Client: What surface of the target does this antibody cover?

Consultant: It covers a helix, the loop and strand that follow it, and part of a second helix on the archaeal signal recognition particle 19 kDa protein. The structures and changes in binding discussed here are all computational predictions, with no measurement to confirm them.

Client: Here are the sequences, with each antibody chain, heavy (HC) and light (LC), numbered sequentially.

Target: MARREYNDIILWPEYFDSGISRKKGRRVSKELSVTSPSCEDIFNVCRRLSLNPELEKGRAHPSRWYDPKGRVKVMKKFSKSETIIKVAKALSSRKK

Starting Fv: VH: EVQLVESGGGLVKPGGSLKLSCAASGFPVNKRIMSWVRQSPEKRLEWVAEVNPGIGSTYYPDTLTGRFTISRDNAKNTLYLEMTSLRSEDTAMYYCASEDGQILYWGQGTLVTVSA VL: DIVMTQSPSSLAVSVGEKVTMSCRSSQSLLEEVINQNLLAWFQQKPGQSPKMLIYWASTRLSGVPDRFTGSGSGTDFTLTISSVQAEDLAVYYCKQSFSRPTFGGGTKLEIK

Predicted starting complex, target first:
């Protein structure tokens, strides 16, 4: 149980949201960001990228406790930074 | 070793109900995308229900919404499909499926026949 | 939903012959971030459940014979069996996983 948990990466919608400042949680440049991404959008991208995603609705980013937008937990196949960039690129392509 | 064993199929009259089970082993059912796929007598394959890992968000095709319910029991490591208001066009082999990355594992299937 | 169209619906060949079957999708299946097409091929022998042969359009699963080759990109995909064996009698399906999964109608392979 514990070994599986420490290899997971948490992805918050705020990481990718063009309307969120970096101070409030955005983790990518505005060029790679999208407007109001949902946790479902992130889940679907992660599924396409074979990251074995888990969707956790009702969770709130710590800096935005008042606005729970959910989160996606993924298997660590790459560094967290690389994973965030790959997900951002797939989100911004708008291929659906 | 991943194994998926379906049960609960049978003959039922139109308008009836049936609950299918899929006993899983080799992995926890709440850690993978789990689904039901049916195959008609004409050999067409159709995804009919899906439950996501973790808290278990569900998905159904629009044509089946309201009649089929996917669920799981993590303690028994078992996936379910509850079917109501059954019609003759629901006659099919129903397969349990588990997704691990790009790999899809299938059970042996359980036959549902809806006939007057 | 992405529509998957397979052709031919059936064919019959002799052992040792080459077989080619087609799968076409209504939208591109290419995920550019990983440069992979999210297309899989399945084999269903009589009386059995489907079994995956190929994912990412061309990647064979462990244990799948070399005679099975997947190719294609974007919207047009091909499964080729270079020298058909008697045990290859089956229905072959393509499936996309770019979005909510959908299957092609299948190609039935018969052995003369």
């Amino acid at each position: 149980m514990a070994r599986r948990e420490y290899n997971d990466i948490i992805l918050w919608p705020e990481y990718f949201d063009s309307g969120i400042s970096r101070k409030k949680g955005r983790r990518v440049s505005k060029e790679l960001s999208v407007t109001s991404p949902s946790c479902e959008d992130i889940f679907n991208v992660c599924r396409r990228l074979s990251l074995n995603p888990e969707l956790e609705k009702g969770r709130a980013h710590p800096s935005r406790w008042y606005d729970p937008k959910g989160r996606v937990k993924v298997m660590k196949k790459f560094s967290k930074s690389e994973t965030i960039i790959k997900v951002a690129k797939a989100l911004s392509s708008r291929k659906k | 070793e991943v194994q998926l064993v379906e049960s609960g199929g049978g003959l039922v009259k139109p308008g009836g109900s049936l609950k299918l089970s899929c006993a899983a082993s080799g992995f926890p059912v709440n850690k993978r995308i789990m689904s039901w796929v049916r195959q008609s007598p004409e050999k067409r394959l159709e995804w009919v229900a899906e439950v996501n890992p973790g808290i278990g968000s569900t998905y159904y095709p629009d044509t089946l919404t309201g009649r089929f319910t996917i669920s799981r029991d993590n303690a028994k490591n078992t996936l379910y499909l509850e079917m109501t208001s059954l019609r003759s066009e629901d006659t099919a082999m129903y397969y349990c499926a588990s997704e691990d990355g790009q790999i899809l594992y299938w059970g042996q299937g359980t036959l549902v026949t809806v006939s007057a | 939903d992405i529509v998957m169209t397979q052709s031919p619906s059936s064919l019959a060949v002799s052992v040792g012959e080459k077989v080619t079957m087609s799968c076409r999708s209504s939208q591109s299946l290419l995920e550019e971030v990983i440069n992979q097409n999210l297309l899989a091929w399945f084999q269903q022998k009589p009386g059995q459940s489907p079994k995956m042969l190929i994912y990412w359009a061309s990647t064979r699963l462990s244990g799948v014979p070399d005679r099975f080759t997947g190719s294609g990109s974007g919207t047009d995909f091909t499964l080729t069996i270079s020298s058909v064996q008697a045990e290859d009698l089956a229905v072959y399906y393509c499936k996309q996983s770019f979005s909510r999964p959908t299957f092609g109608g299948g190609t039935k392979l018969e052995i003369k």

How do they meet?

Consultant: HC Glu50 and Glu99 form salt bridges with target Arg47, LC Glu31 with target Arg48, and HC Lys31 with target Glu54. HC Ile33, Asn52 and Pro53 gather around target Phe43, while LC Val33 and Ile34 rest on target Leu49.

Client: The first trial is HC G54F, in CDR-H2. How does it fare?

Consultant: It underperforms the starting design in silico, so the start remains the running best. Glycine only grazes target Glu54, whereas phenylalanine lies against target Phe43, Glu54 and Leu55. However, HC Ile55 loses its contact with target Glu56. The ring may disturb a loop that relies on glycine's flexibility.

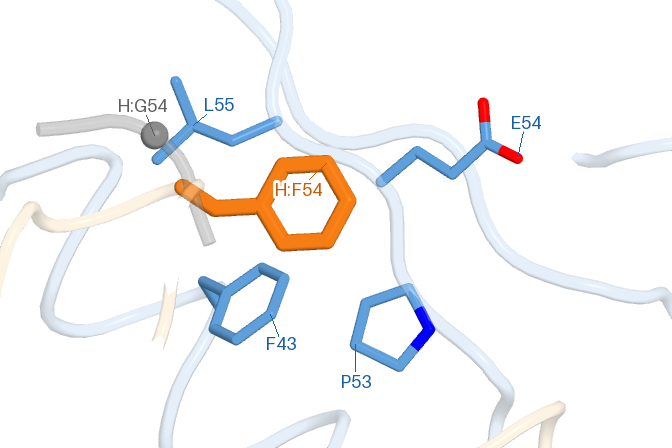
HC G54F near target Phe43, Glu54 and Leu55, with the old binder overlaid on the new pose, the old residue gray, the new one orange and the target blue. The close-ups each come from a single predicted structure, whose polar contacts are dashed; a bond that most other predictions lack is treated as absent in the text.

Client: What about HC N52R, in the same loop?

Consultant: This substitution is predicted to strengthen binding and becomes the running best. Like asparagine, arginine touches target Phe43, and it adds a salt bridge to target Glu40, despite sitting near the positive target Arg47. The benefit could come from that bridge or from the longer, partly nonpolar side chain beside the ring.

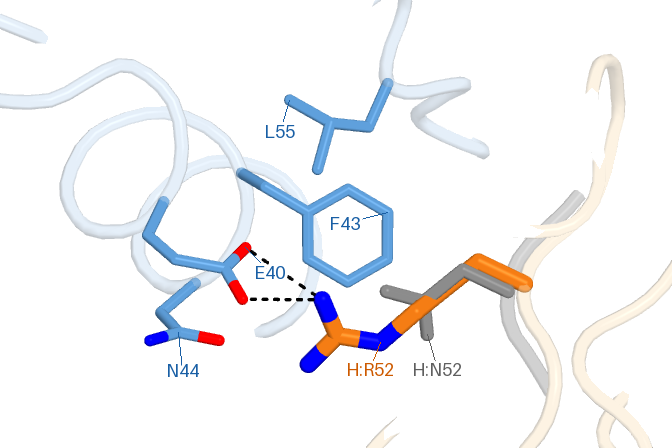
HC N52R with target Glu40, Phe43, Asn44 and Leu55.

Client: And HC G101L together with LC F98Y?

Consultant: The pair outperforms the running best in silico, and both are carried forward. In CDR-H3, leucine settles against target Asn52 and Met75, where glycine only skims Asn52. In CDR-L3, tyrosine keeps phenylalanine's contact with target Arg48 but loses the one with Arg94. Added packing is a plausible explanation, though neither substitution can be credited alone.

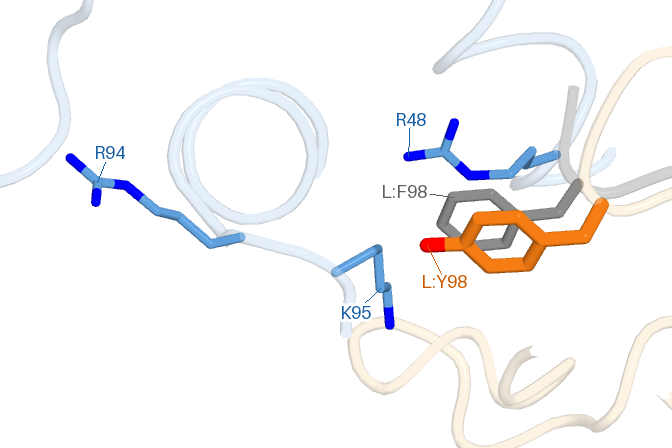
LC F98Y with target Arg48, Arg94 and Lys95.

Client: What does HC D100Y do in CDR-H3?

Consultant: Predicted binding is about unchanged, so aspartate stays. It has no stable target contact in the running best. Tyrosine leans on target Asn52, and HC Gln102 gains a hydrogen bond to the backbone of target Arg47, but HC Leu101 lets go of Asn52. The gains and loss may cancel.

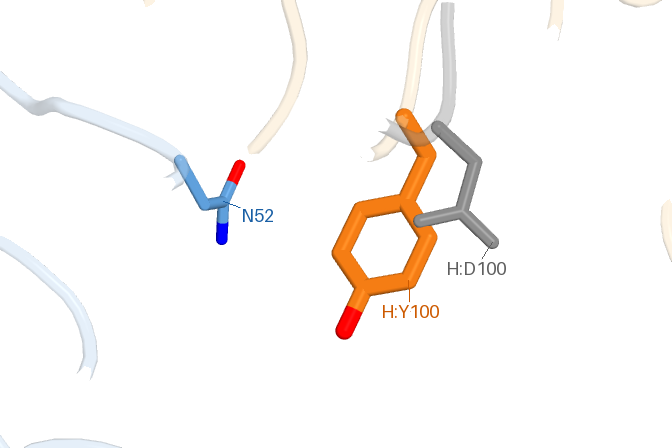
HC D100Y beside target Asn52.

Client: How about HC P53Y, in CDR-H2?

Consultant: That variant is expected to be a much weaker binder and is dropped. Proline fits against target Phe43 and Glu54; tyrosine leaves Phe43 and touches target Pro53 and Glu54. The salt bridge from HC Lys31 to target Glu54 disappears, as does the contact between HC Leu101 and target Met75. A compact, rigid residue seems to suit this spot, with a large ring unsettling the wider interface.

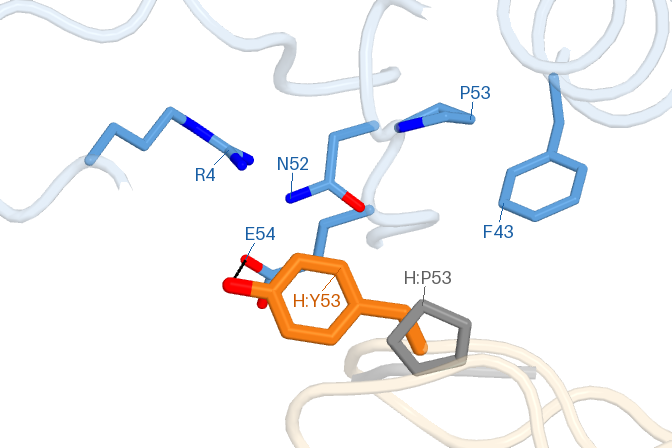
HC P53Y with target Phe43, Asn52, Pro53 and Glu54.

Client: What happens with HC S57K plus HC L101N?

Consultant: They perform on a par with the running best in silico, and neither is kept. In CDR-H2, lysine rests on target Leu55, which serine only brushes. Asparagine trades leucine's packing on target Asn52 and Met75 for contact with Ser50 and a hydrogen bond to the Asn52 backbone. HC Pro53 and Ile55 also gain backbone hydrogen bonds with target Leu55. Opposing effects could be hidden within the pair.

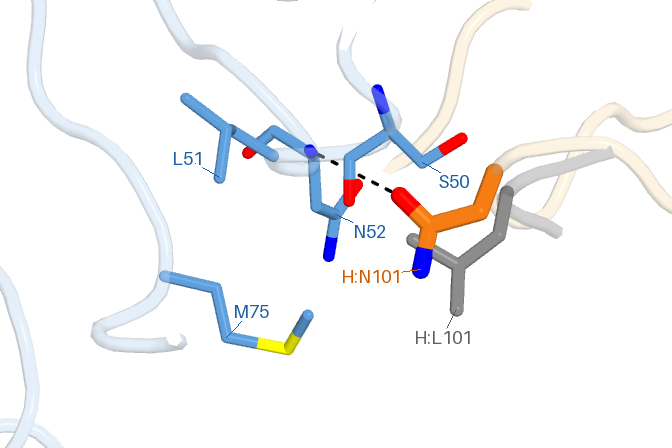
HC L101N with target Ser50, Leu51, Asn52 and Met75.

Client: And HC S57L by itself?

Consultant: No clear change in binding is predicted, so serine remains. Leucine packs against target Leu55, replacing serine's glancing contacts with target Leu55 and Lys57. Two nonpolar side chains make a reasonable match, but this one apparently adds little.

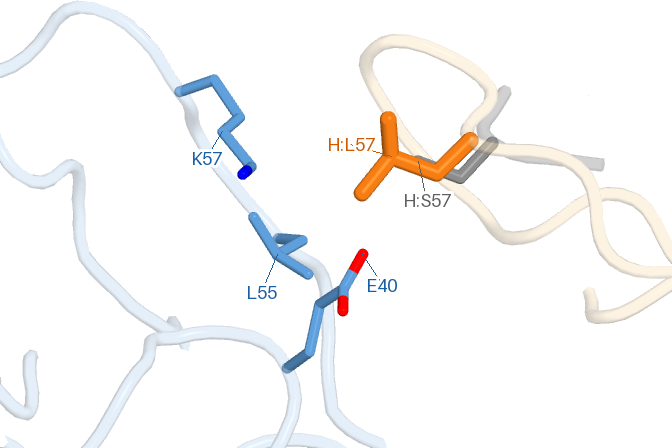
HC S57L with target Glu40, Leu55 and Lys57.

Client: How does HC R52E compare?

Consultant: It is predicted to weaken binding sharply, and arginine is retained. In the running best, arginine touches target Phe43 and hydrogen-bonds to Asn44. Glutamate keeps the Phe43 contact, loses that bond and puts a negative charge near target Glu40. HC Ile55 also slips off target Leu55, although HC Ser57 gains a hydrogen bond to target Lys57. Repulsion from Glu40 is a likely contributor.

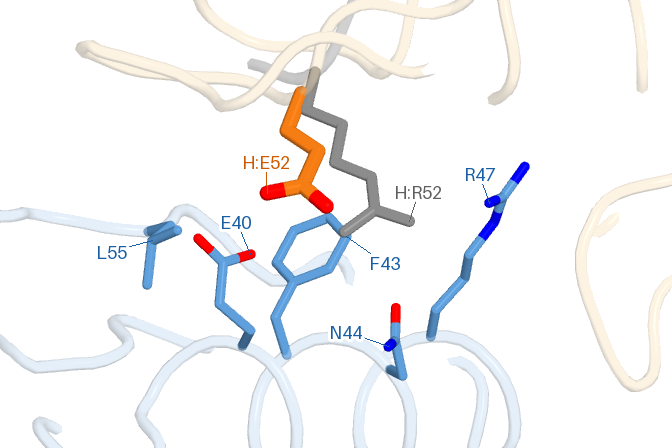
HC R52E with target Glu40, Phe43, Asn44 and Arg47.

Client: What of HC Y59L, further along CDR-H2?

Consultant: The two designs come out about level in silico, so tyrosine stays. It makes only faint contact with target Glu40, and leucine makes no lasting contact at all. HC Arg52 regains its salt bridge to Glu40, while HC Ile55 loses its packing on target Leu55. The position looks peripheral.

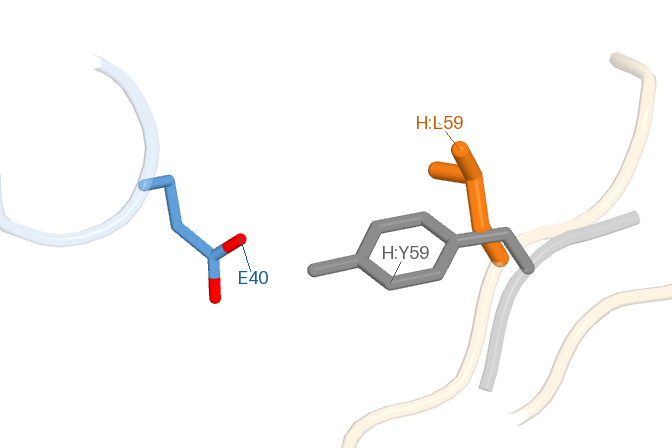
HC Y59L near target Glu40.

Client: What about LC E31D, in CDR-L1?

Consultant: It underperforms the running best by a wide margin in silico and is set aside. Glutamate forms a salt bridge with target Arg48 and lies against Leu49. With aspartate, the modelled pose is too uncertain to describe contacts. The charge is the same but the side chain is one carbon shorter, so reach may matter.

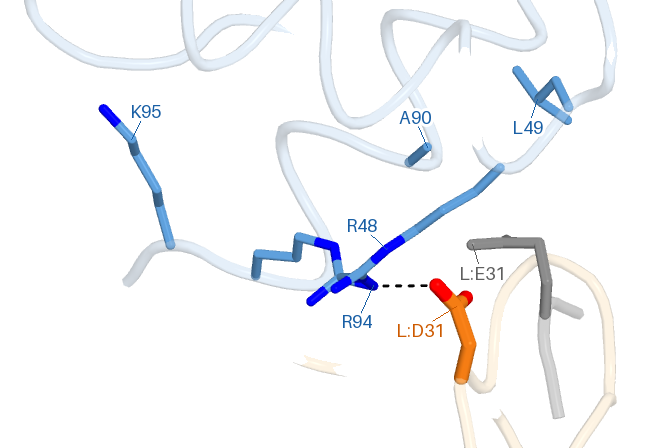
LC E31D with target Arg48, Leu49, Ala90 and Arg94.

Client: And HC I55S, in CDR-H2?

Consultant: This variant is expected to be a stronger binder and takes over as the running best. Isoleucine packs on target Leu55 and Lys57. Serine instead hydrogen-bonds to the backbone of both, and the main chains of HC Ser55 and Pro53 each pair with that of target Leu55. A small polar residue probably lets the loop approach the strand's exposed backbone groups.

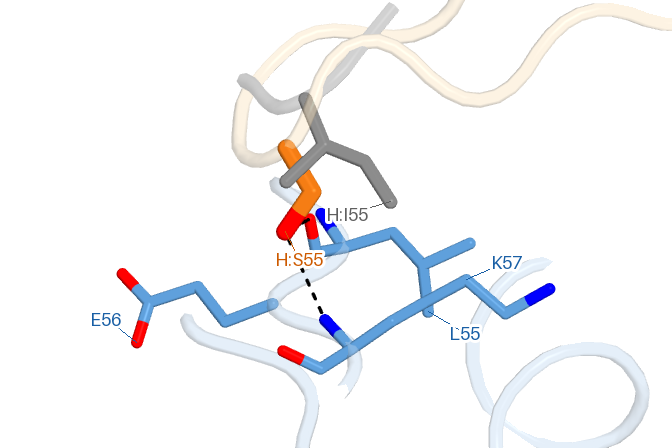
HC I55S with target Leu55, Glu56 and Lys57.

Client: What comes of HC L101G with LC S97G, in CDR-L3?

Consultant: Predicted binding holds roughly steady, and the running best stands. By now leucine only grazes target Ser50, Asn52 and Met75, and glycine just reaches Asn52. At LC 97, serine and glycine both make marginal contact with target Arg48. Leucine may be dispensable here, though the second substitution could mask its loss.

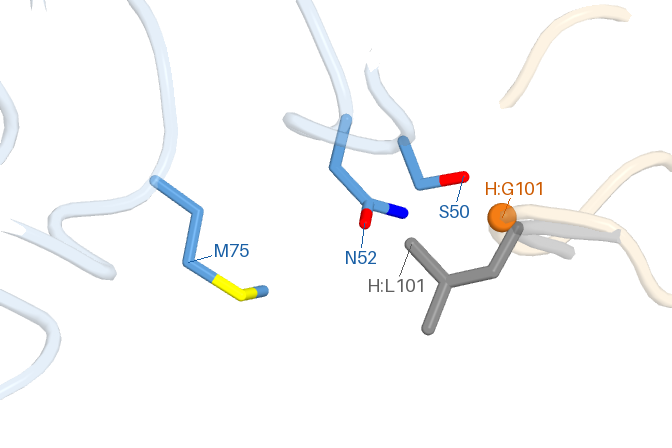
HC L101G with target Ser50, Asn52 and Met75.

Client: How about HC S57L combined with HC E99Q, in CDR-H3?

Consultant: Together they are predicted to weaken binding greatly, so both are discarded. Leucine touches target Glu40, Leu55 and Lys57, going beyond serine's light contacts, while HC Ser55 loses its hydrogen bond to the Lys57 backbone. Neutral glutamine gives up glutamate's salt bridge with target Arg47. Since S57L alone makes little difference, the lost bridge is the likelier cause, although that earlier trial predates HC Ser55.

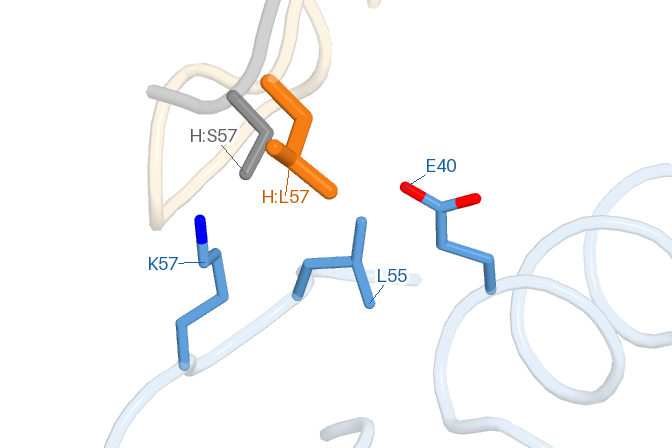
HC S57L with target Glu40, Leu55 and Lys57.

Client: What does LC I34Y do in CDR-L1?

Consultant: A far weaker binder is expected, and isoleucine stays. Both residues pack on target Leu49, and tyrosine adds a hydrogen bond to its backbone and a contact with target Phe78. Those contacts do not explain the decline; the ring may simply be awkward to accommodate.

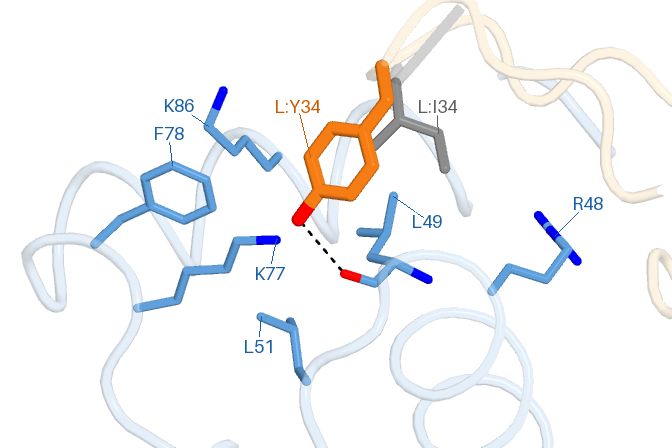
LC I34Y with target Arg48, Leu49 and Phe78.

Client: And HC R52I?

Consultant: It roughly matches the running best in silico and is not adopted. Isoleucine keeps the contact with target Phe43 and adds one with Leu55. Arginine's hydrogen bond to target Asn44 goes, along with its charge near Arg47, and HC Ser55 loses a hydrogen bond to the target Leu55 backbone. Positive charge therefore seems optional here if nonpolar packing takes its place.

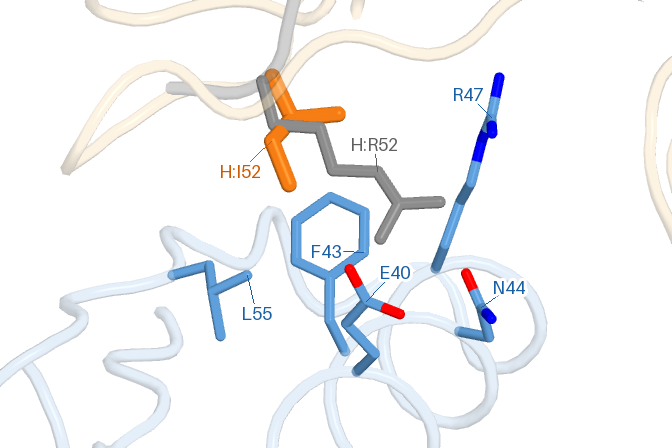
HC R52I with target Phe43, Asn44, Arg47 and Leu55.

Client: How does HC D100Y fare now that HC Ser55 is present?

Consultant: Again the predicted binding hardly moves, so aspartate is kept. Where it has no consistent partner, tyrosine touches target Asn52 and hydrogen-bonds to Arg4, and HC Gln102 again bonds to the backbone of target Arg47. Extra contacts here appear to bring no net benefit.

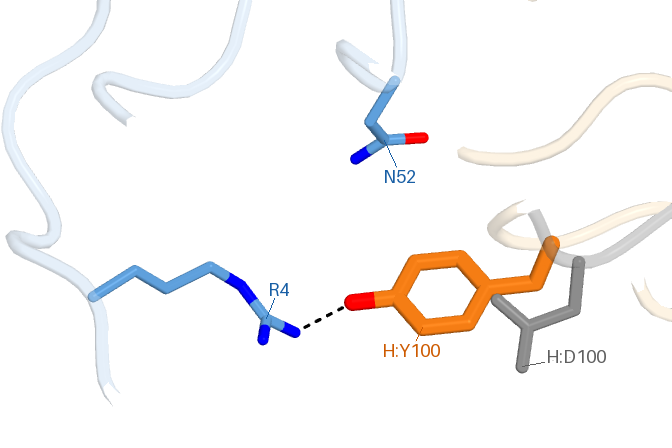
HC D100Y with target Arg4 and Asn52.

Client: Which design is best overall?

Consultant: The one carrying HC N52R, I55S and G101L with LC F98Y. It far outperforms the start in silico, and its interface is modelled with confidence.

Final Fv: VH: EVQLVESGGGLVKPGGSLKLSCAASGFPVNKRIMSWVRQSPEKRLEWVAEVRPGSGSTYYPDTLTGRFTISRDNAKNTLYLEMTSLRSEDTAMYYCASEDLQILYWGQGTLVTVSA VL: DIVMTQSPSSLAVSVGEKVTMSCRSSQSLLEEVINQNLLAWFQQKPGQSPKMLIYWASTRLSGVPDRFTGSGSGTDFTLTISSVQAEDLAVYYCKQSYSRPTFGGGTKLEIK

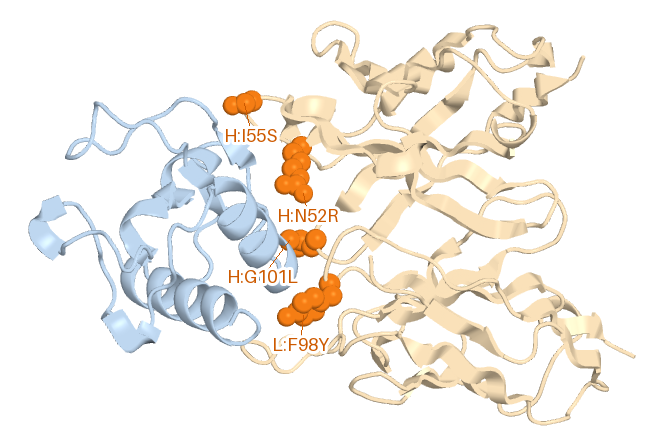
The final complex, with the target pale blue, the binder pale orange and the side chains that differ from the start as orange spheres.

Client: So what does this target want from a binder?

Consultant: The predictions favor acidic partners for its two helix arginines: HC Glu99 for target Arg47, and LC Glu31, at full length, for target Arg48. HC Glu50 also pairs with Arg47, and HC Lys31 with target Glu54, though neither is varied in these trials.

Around target Phe43, they favor arginine or isoleucine at HC 52 and proline at HC 53. Along the target strand, they favor glycine at HC 54 and serine at HC 55, which hydrogen-bonds to the backbone. On target Leu49, they favor isoleucine at LC 34, beside the untested LC Val33. HC Leu101 and LC Tyr98 are supported only as a pair, and HC 57, 59 and 100 look tolerant of the substitutions tried.

They argue against a negative charge at HC 52, a shorter acid at LC 31, large aromatic rings at HC 53, HC 54 or LC 34 and, probably, losing the charge at HC 99. On this surface, more contacts alone do not imply stronger predicted binding.